Biochemist: The target is a type II toxin-antitoxin system RelE/ParE family toxin from Pseudomonas, with this sequence: MRQLLFSAHARDDLQQIAKYIARDNPGRARSFVGELRTQCSRLITQPLLGMSRDDYAKGVRMITHGRYLIFYSVVANDVHIERVLHSARDIGRLFESSSVDH

The starting binder is this nanobody, with residues numbered sequentially along each chain: QVQLVESGGGLVQPGGSLRLSCAASGFTISKALMTWVRQAPGKGPEWIADIENNGKISRDDSTKGRFTISRDNAKNTLYLQMTSLKPEDTALYYCTAGVDDPDDYYGAREYRGPGTQVTVSS

This is the structural model for those sequences.
């Protein structure tokens, strides 16, 4: 049985996305976070769906939804969502910052 | 306890049709991501289609003209209507459910059924 797990950073990322959207449209904030979670859930069945992004971190993969990038890894057969980031952000810097924040 | 039980497989000639059923218990399918997957001997699993809790359907391009996913929420049952079957469709067909973890708002678990065999033979 494979599990879908979210890192602390990814949970915070989703919360910040929801808060950003909710300033103008609280219903859309809920529905959009739901869409992101659903895209992540597809990775349970298709863990290799995303493109490899070893350039950011070994074993990291990425899928997209709208303007957002979902970074994940497969660890011990489970899917770990590492980050959910807007594509306009400096992804490399934000990813390096996560690695430093032990 | 979560259970998924598929039925409706069997032997069919090329060009034929089958309707597969996946009966769910222990959870409500309208609250889960429901998926059909197939696996041929010696091959990895192949995603066919899924239906989201809100009813949105996604399908693999290679079968989307021949295979149709649907559900009956009142019967808590997922379906796969297959038409124009080919020998290449021979596989074990099973359903999966991505069920939200009640103790973790973001987390989910995958449950899968034992599958039903579809054999397309001339």

Nothing here is measured, as all structures and effects on binding are computed predictions.

Does binding get better or worse with the G107I variant?

Structural biologist: Far better, by prediction. Gly107 in CDR3 only grazes the target's Leu4 and Arg37, and isoleucine lies lightly against its Gln3, Leu4 and Leu5. Nearby contacts shift: the binder's Tyr106 leaves target Leu14 and Arg37 but gains a backbone hydrogen bond with Phe6. A beta-branched residue may steady the loop alongside the target's strand better than flexible glycine does. This variant becomes the template for further swaps.

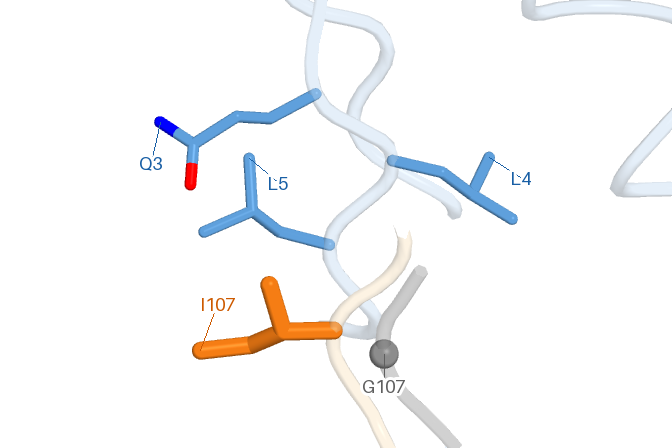
G107I beside Gln3, Leu4 and Leu5, with the old residue gray, the new one orange and target residues blue. Dashes in these pictures mark polar contacts in a single prediction; the text goes by what most predictions agree on, which may be fewer bonds.

Biochemist: Is E110V harmful or helpful to the complex?

Structural biologist: Very harmful in the model, so the template stays. Glu110 in CDR3 rests against the target's Arg2 and Ile44 and forms a salt bridge with Arg2. Valine keeps the Ile44 contact and a backbone hydrogen bond to Arg2, but its side chain no longer engages that arginine, perhaps because it is too short.

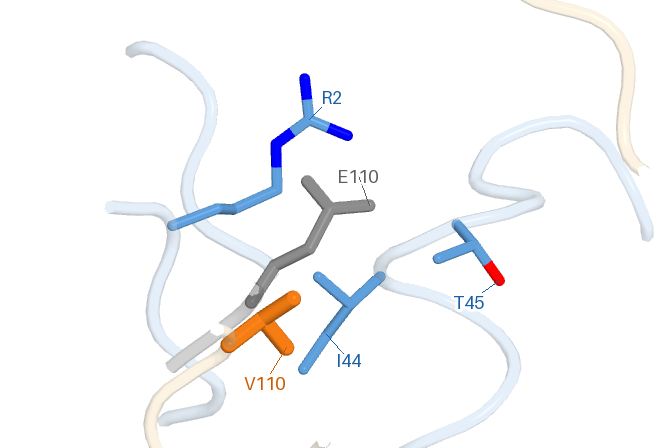
E110V with target Arg2, Ile44 and Thr45.

Biochemist: Does Y106L+I107T+A108G leave affinity intact?

Structural biologist: No, predicted affinity drops sharply. In CDR3, Leu106 picks up target Leu14 but loses tyrosine's backbone bond with Phe6. Thr107 makes only light contacts, as isoleucine does, and Gly108 keeps the backbone bond with target Leu4 while giving up alanine's packing there. The pairing with the target strand probably loosens, though no single swap can be blamed.

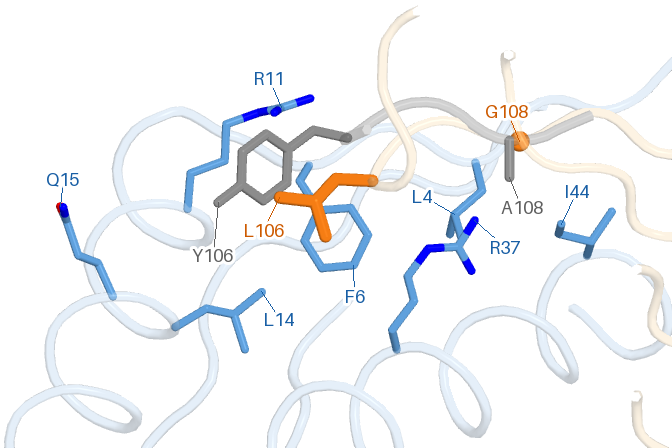
Y106L and A108G near target Leu4, Phe6, Arg11 and Leu14.

Biochemist: After E110L, how well does the nanobody bind?

Structural biologist: About as well as before, the model suggests, and Glu110 stays. Leucine cannot form the salt bridge, yet it keeps the backbone bond and still leans on both Arg2 and Ile44 of the target. Set beside valine, this implies that side-chain contact with Arg2 matters more than charge.

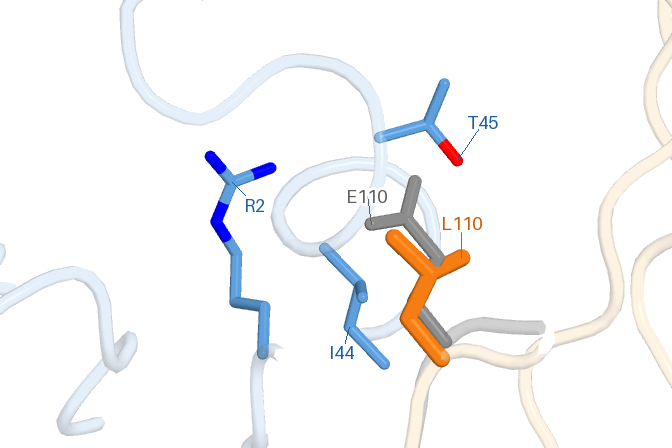
E110L with target Arg2, Ile44 and Thr45.

Biochemist: Can you tell me whether binding gets worse or better with Y106N?

Structural biologist: Much worse, as computed. Asparagine retains the backbone bond with target Phe6 and the contact with Arg11, but loses tyrosine's packing against Phe6. The binder's Asp100 also loses its salt bridge to target Arg37, and its Tyr105 stops resting on that arginine. The large ring may both cover the target and support the surrounding loop.

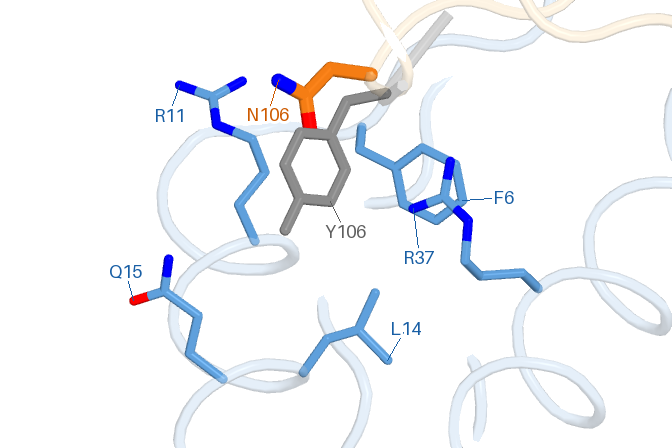
Y106N among target Phe6, Arg11, Leu14 and Arg37.

Biochemist: Does N53P help or harm the complex?

Structural biologist: It is predicted to help, and it joins the template. Asn53 in CDR2 hardly reaches Thr38 on the target's helix, whereas proline sits against it. The closer fit, and possibly a stiffer loop, seem to outweigh losing the hydrogen bond from binder Ser58 to target Arg42 and the salt bridge from binder Glu110 to target Arg2.

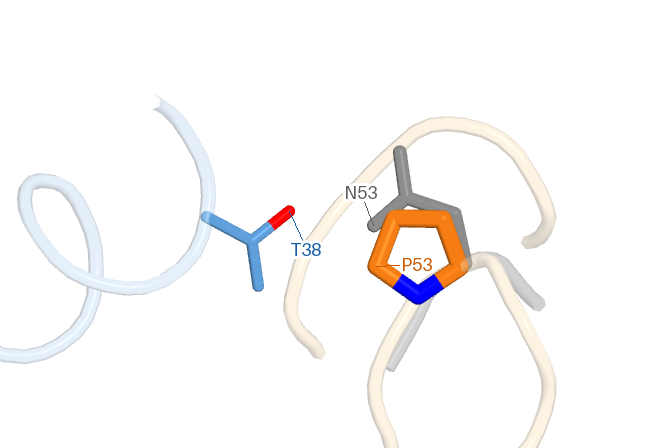
N53P next to target Thr38.

Biochemist: Is affinity preserved with A108T?

Structural biologist: Yes, expected affinity is about the same. Threonine keeps alanine's backbone bond and packing with target Leu4 and also reaches Ile44, while the binder's Ile107 settles onto target Leu5. The added contacts bring no evident benefit, so Ala108 remains.

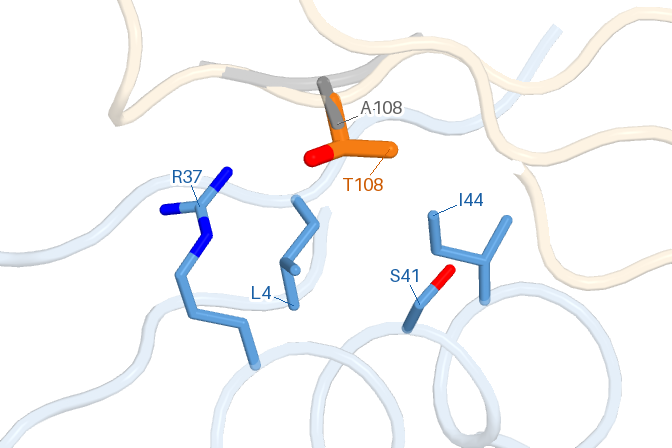
A108T with target Leu4, Arg37, Ser41 and Ile44.

Biochemist: How well does the nanobody bind after L33H+S58T+R109K?

Structural biologist: Far less well, by prediction. In the template, Leu33 of CDR1 covers target Thr38, Ser41 and Arg42, Ser58 of CDR2 skims Arg42, and Arg109 of CDR3 hydrogen-bonds to target Gln3. The variant cannot be placed reliably on the target, so there are no new contacts to explain the loss or single out a swap.

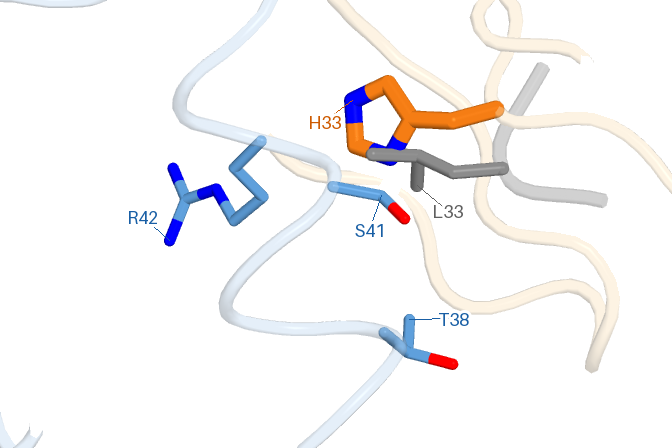
L33H beside target Thr38, Ser41 and Arg42.

Biochemist: Is binding better or worse with Y106F+I107T+E110Q?

Structural biologist: Worse in the model. Phe106 keeps tyrosine's contacts with target Phe6 and Arg11, and Thr107 sits more firmly on target Leu5 than isoleucine does. Gln110 holds the backbone bond with target Arg2 but loses the packing against it. That echoes valine at this position, although the other swaps could contribute.

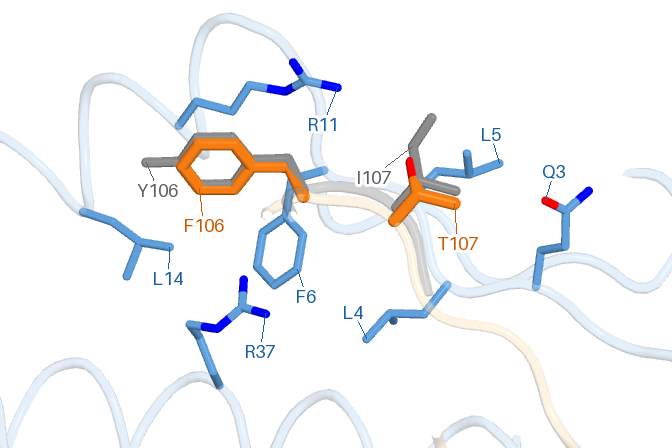
Y106F and I107T near target Leu4, Leu5, Phe6 and Arg11.

Biochemist: With Pro53 in the template, is E110L helpful or harmful?

Structural biologist: Neither; the prediction is roughly neutral. Glu110 has no salt bridge in this template, and leucine reproduces its backbone bond with target Arg2 and its packing against Arg2 and Ile44. The template is unchanged.

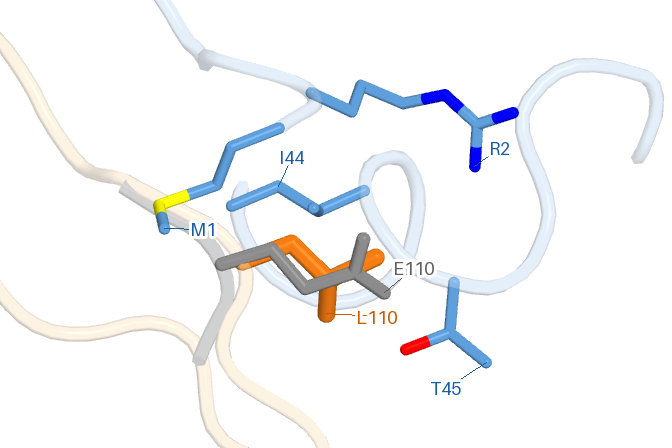
E110L among target Met1, Arg2, Ile44 and Thr45.

Biochemist: Does S58N+G98V+Y105E leave affinity where it is?

Structural biologist: No, predicted affinity actually increases, and all three swaps enter the template. Asn58 in CDR2 lies against target Arg42, and Val98 in CDR3 against target Ser41 and Ile44, where serine and glycine make only glancing contact. Glu105, also in CDR3, keeps the backbone hydrogen bond to target Arg37 without tyrosine's packing. The binder's Glu110 regains its salt bridge to Arg2, while its Glu52 loses one to Arg42. Valine may fill a gap, and an acid may suit this arginine-rich surface, but the credit cannot be divided.

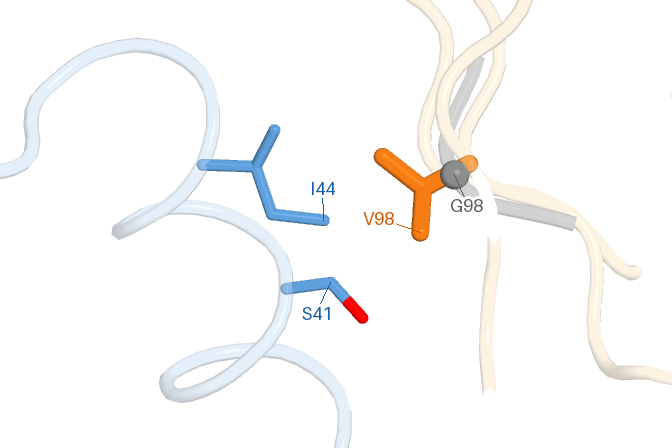
G98V beside target Ser41 and Ile44.

Biochemist: After A108I, how well does it bind?

Structural biologist: Less well than the template, as modelled. Isoleucine keeps alanine's interactions with target Leu4 and adds Phe6 and Ile44, while the binder's Arg109 loses touch with target Met1. The contacts do not clearly explain the drop. Since threonine is tolerated here, isoleucine may simply exceed the available room.

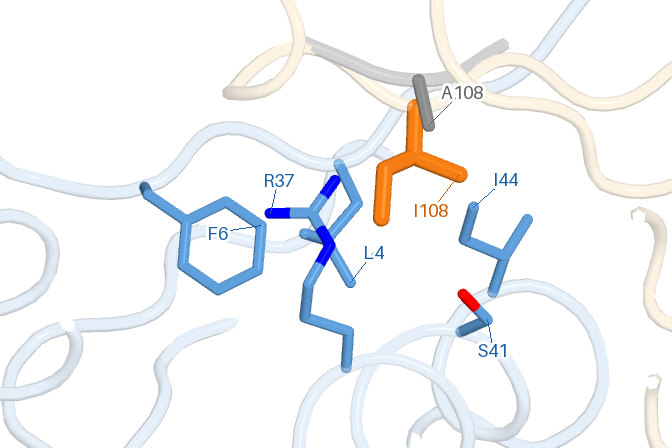
A108I among target Leu4, Phe6, Ser41 and Ile44.

Biochemist: On the present template, does binding to the target get worse or better with the E110L variant?

Structural biologist: Most likely neither, according to the model. Leucine gives up the salt bridge but again maintains contact with target Arg2 and Ile44. At target Arg42, the binder trades Asn58's packing for a salt bridge from Glu52. Glu110 is kept, though its charge looks dispensable.

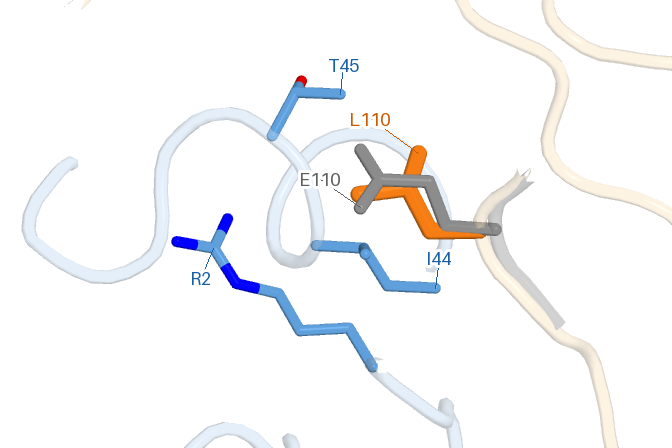
E110L alongside target Arg2, Ile44 and Thr45.

Biochemist: Is R109D harmful or helpful?

Structural biologist: Roughly neutral in the prediction, so Arg109 stays. Arginine lies along target Met1 and Gln3 and hydrogen-bonds to Gln3. Aspartate loses the packing but still makes that bond, and the binder's Asp104 gains a salt bridge with target Arg11. Either charge seems acceptable here.

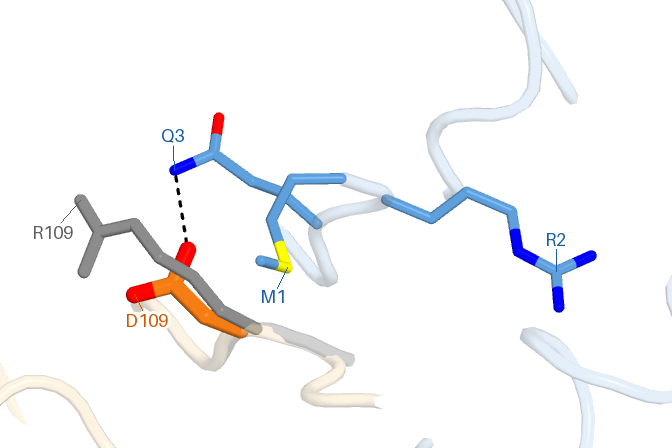
R109D with target Met1, Arg2 and Gln3.

Biochemist: Does Y111R leave the binder's affinity intact?

Structural biologist: Yes, computed affinity holds, and the template stays as it is. Tyr111 in CDR3 rests on target Met1, whereas arginine finds no lasting partner. The salt bridge between binder Asp104 and target Arg11 appears here too, so the Met1 contact may be either minor or compensated.

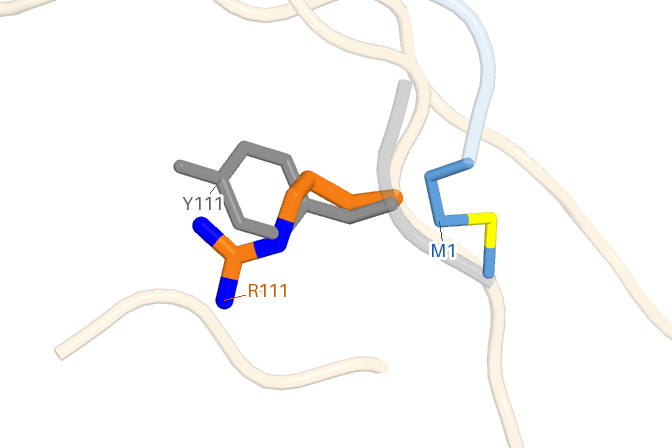
Y111R near target Met1.

Biochemist: How well does the E52R variant bind?

Structural biologist: It is expected to bind far less well. Glu52 in CDR2 sits against target Thr38 and hydrogen-bonds to Gln39. Arginine keeps the Thr38 contact, drops that bond and puts a positive charge near target Arg42. Repulsion plausibly unsettles the whole patch: the binder's Asp50 loses its salt bridge to Arg42, and its Pro53 and Asn58 lose their packing on the helix.

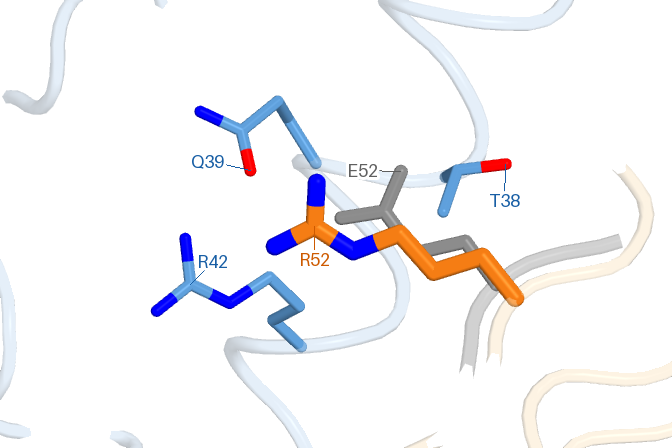
E52R beside target Thr38, Gln39 and Arg42.

Biochemist: Does binding get worse or better with Y106F+A108T+E110L?

Structural biologist: Far worse, by prediction, and the contacts hardly explain it. All three positions keep their backbone bonds and packing. Leu110 adds target Thr45 and lacks the Arg2 salt bridge, a loss tolerated before. Because A108T, on an earlier template, and E110L are each neutral alone, suspicion falls on removing Tyr106's hydroxyl. But Y106F is not isolated, and the swaps may be harmful only together.

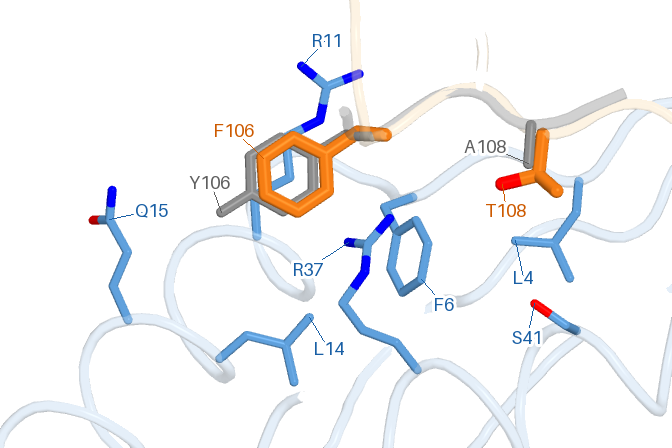
Y106F and A108T near target Leu4, Phe6, Arg11 and Gln15.

Biochemist: Does E110H harm or help the complex?

Structural biologist: The model finds it harmful. Histidine keeps the backbone bond with target Arg2 and touches Ile44 and Thr45, but loses both the salt bridge and the packing with Arg2. This fits the inference that position 110 needs a side chain able to lie along that arginine.

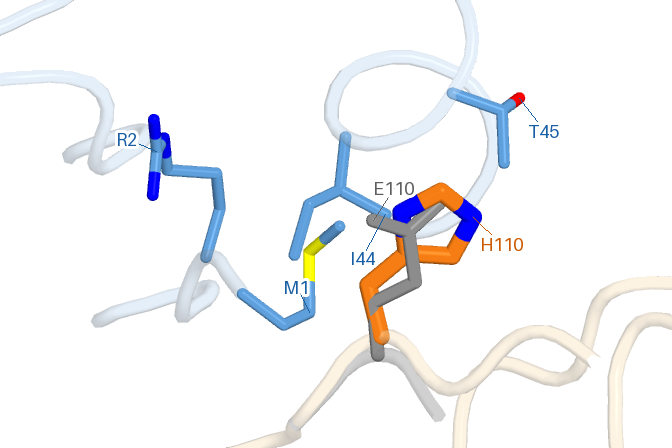
E110H among target Met1, Arg2, Ile44 and Thr45.

Biochemist: Is affinity intact after L33K?

Structural biologist: No, predicted affinity falls steeply. Leu33 fits against target Ser41 and Arg42, which lysine scarcely meets. The binder also loses Asp50's salt bridge to Arg42, Glu52's hydrogen bond to target Gln39, and framework Trp47's contact with target Gln46. As with E52R, a positive charge beside Arg42 appears to disturb the neighbourhood.

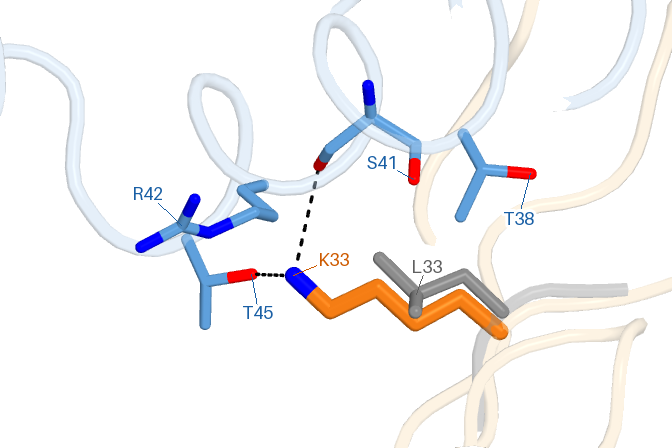
L33K with target Thr38, Ser41, Arg42 and Thr45.

Biochemist: Which variant ranks highest overall?

Structural biologist: The template carrying N53P+S58N+G98V+Y105E+G107I. It is predicted to bind far better than the starting nanobody, and its interface is modelled with confidence.

Its sequence is: QVQLVESGGGLVQPGGSLRLSCAASGFTISKALMTWVRQAPGKGPEWIADIEPNGKINRDDSTKGRFTISRDNAKNTLYLQMTSLKPEDTALYYCTAVVDDPDDEYIAREYRGPGTQVTVSS

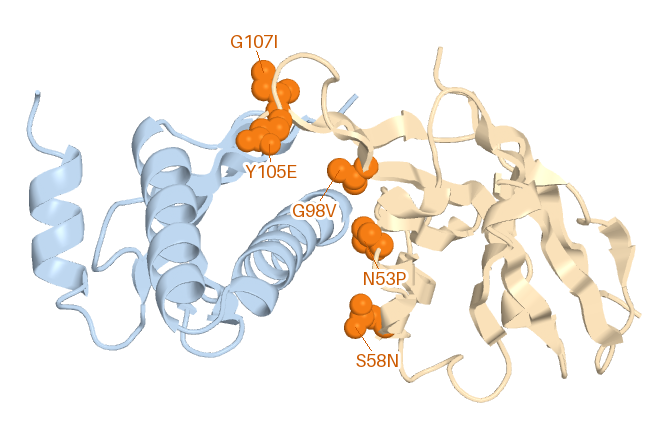
The whole final complex, with the target pale blue, the binder pale orange and side chains that differ from the start as orange spheres.

Biochemist: What does this target want from a binder?

Structural biologist: The predictions favor a CDR3 that runs alongside the target's N-terminal strand, with binder positions 106, 108 and 110 making backbone hydrogen bonds to target Phe6, Leu4 and Arg2. They prefer tyrosine at 106, isoleucine over glycine at 107, and a small alanine or threonine at 108. Position 110 does best with glutamate or leucine, which reach both Arg2 and Ile44 of the target, while 109 and 111 look more forgiving.

Against the target's helix, they favor leucine at binder position 33, proline at 53, and acidic residues at 50 and 52 near target Arg42, with binder Asp100 pairing with target Arg37. The binder's Asn58, Val98 and Glu105 are favored as a set.

They argue against positive charges at 33 or 52, removing the aromatic ring at 106, bulky isoleucine at 108, and side chains at 110 that lose touch with the target's Arg2.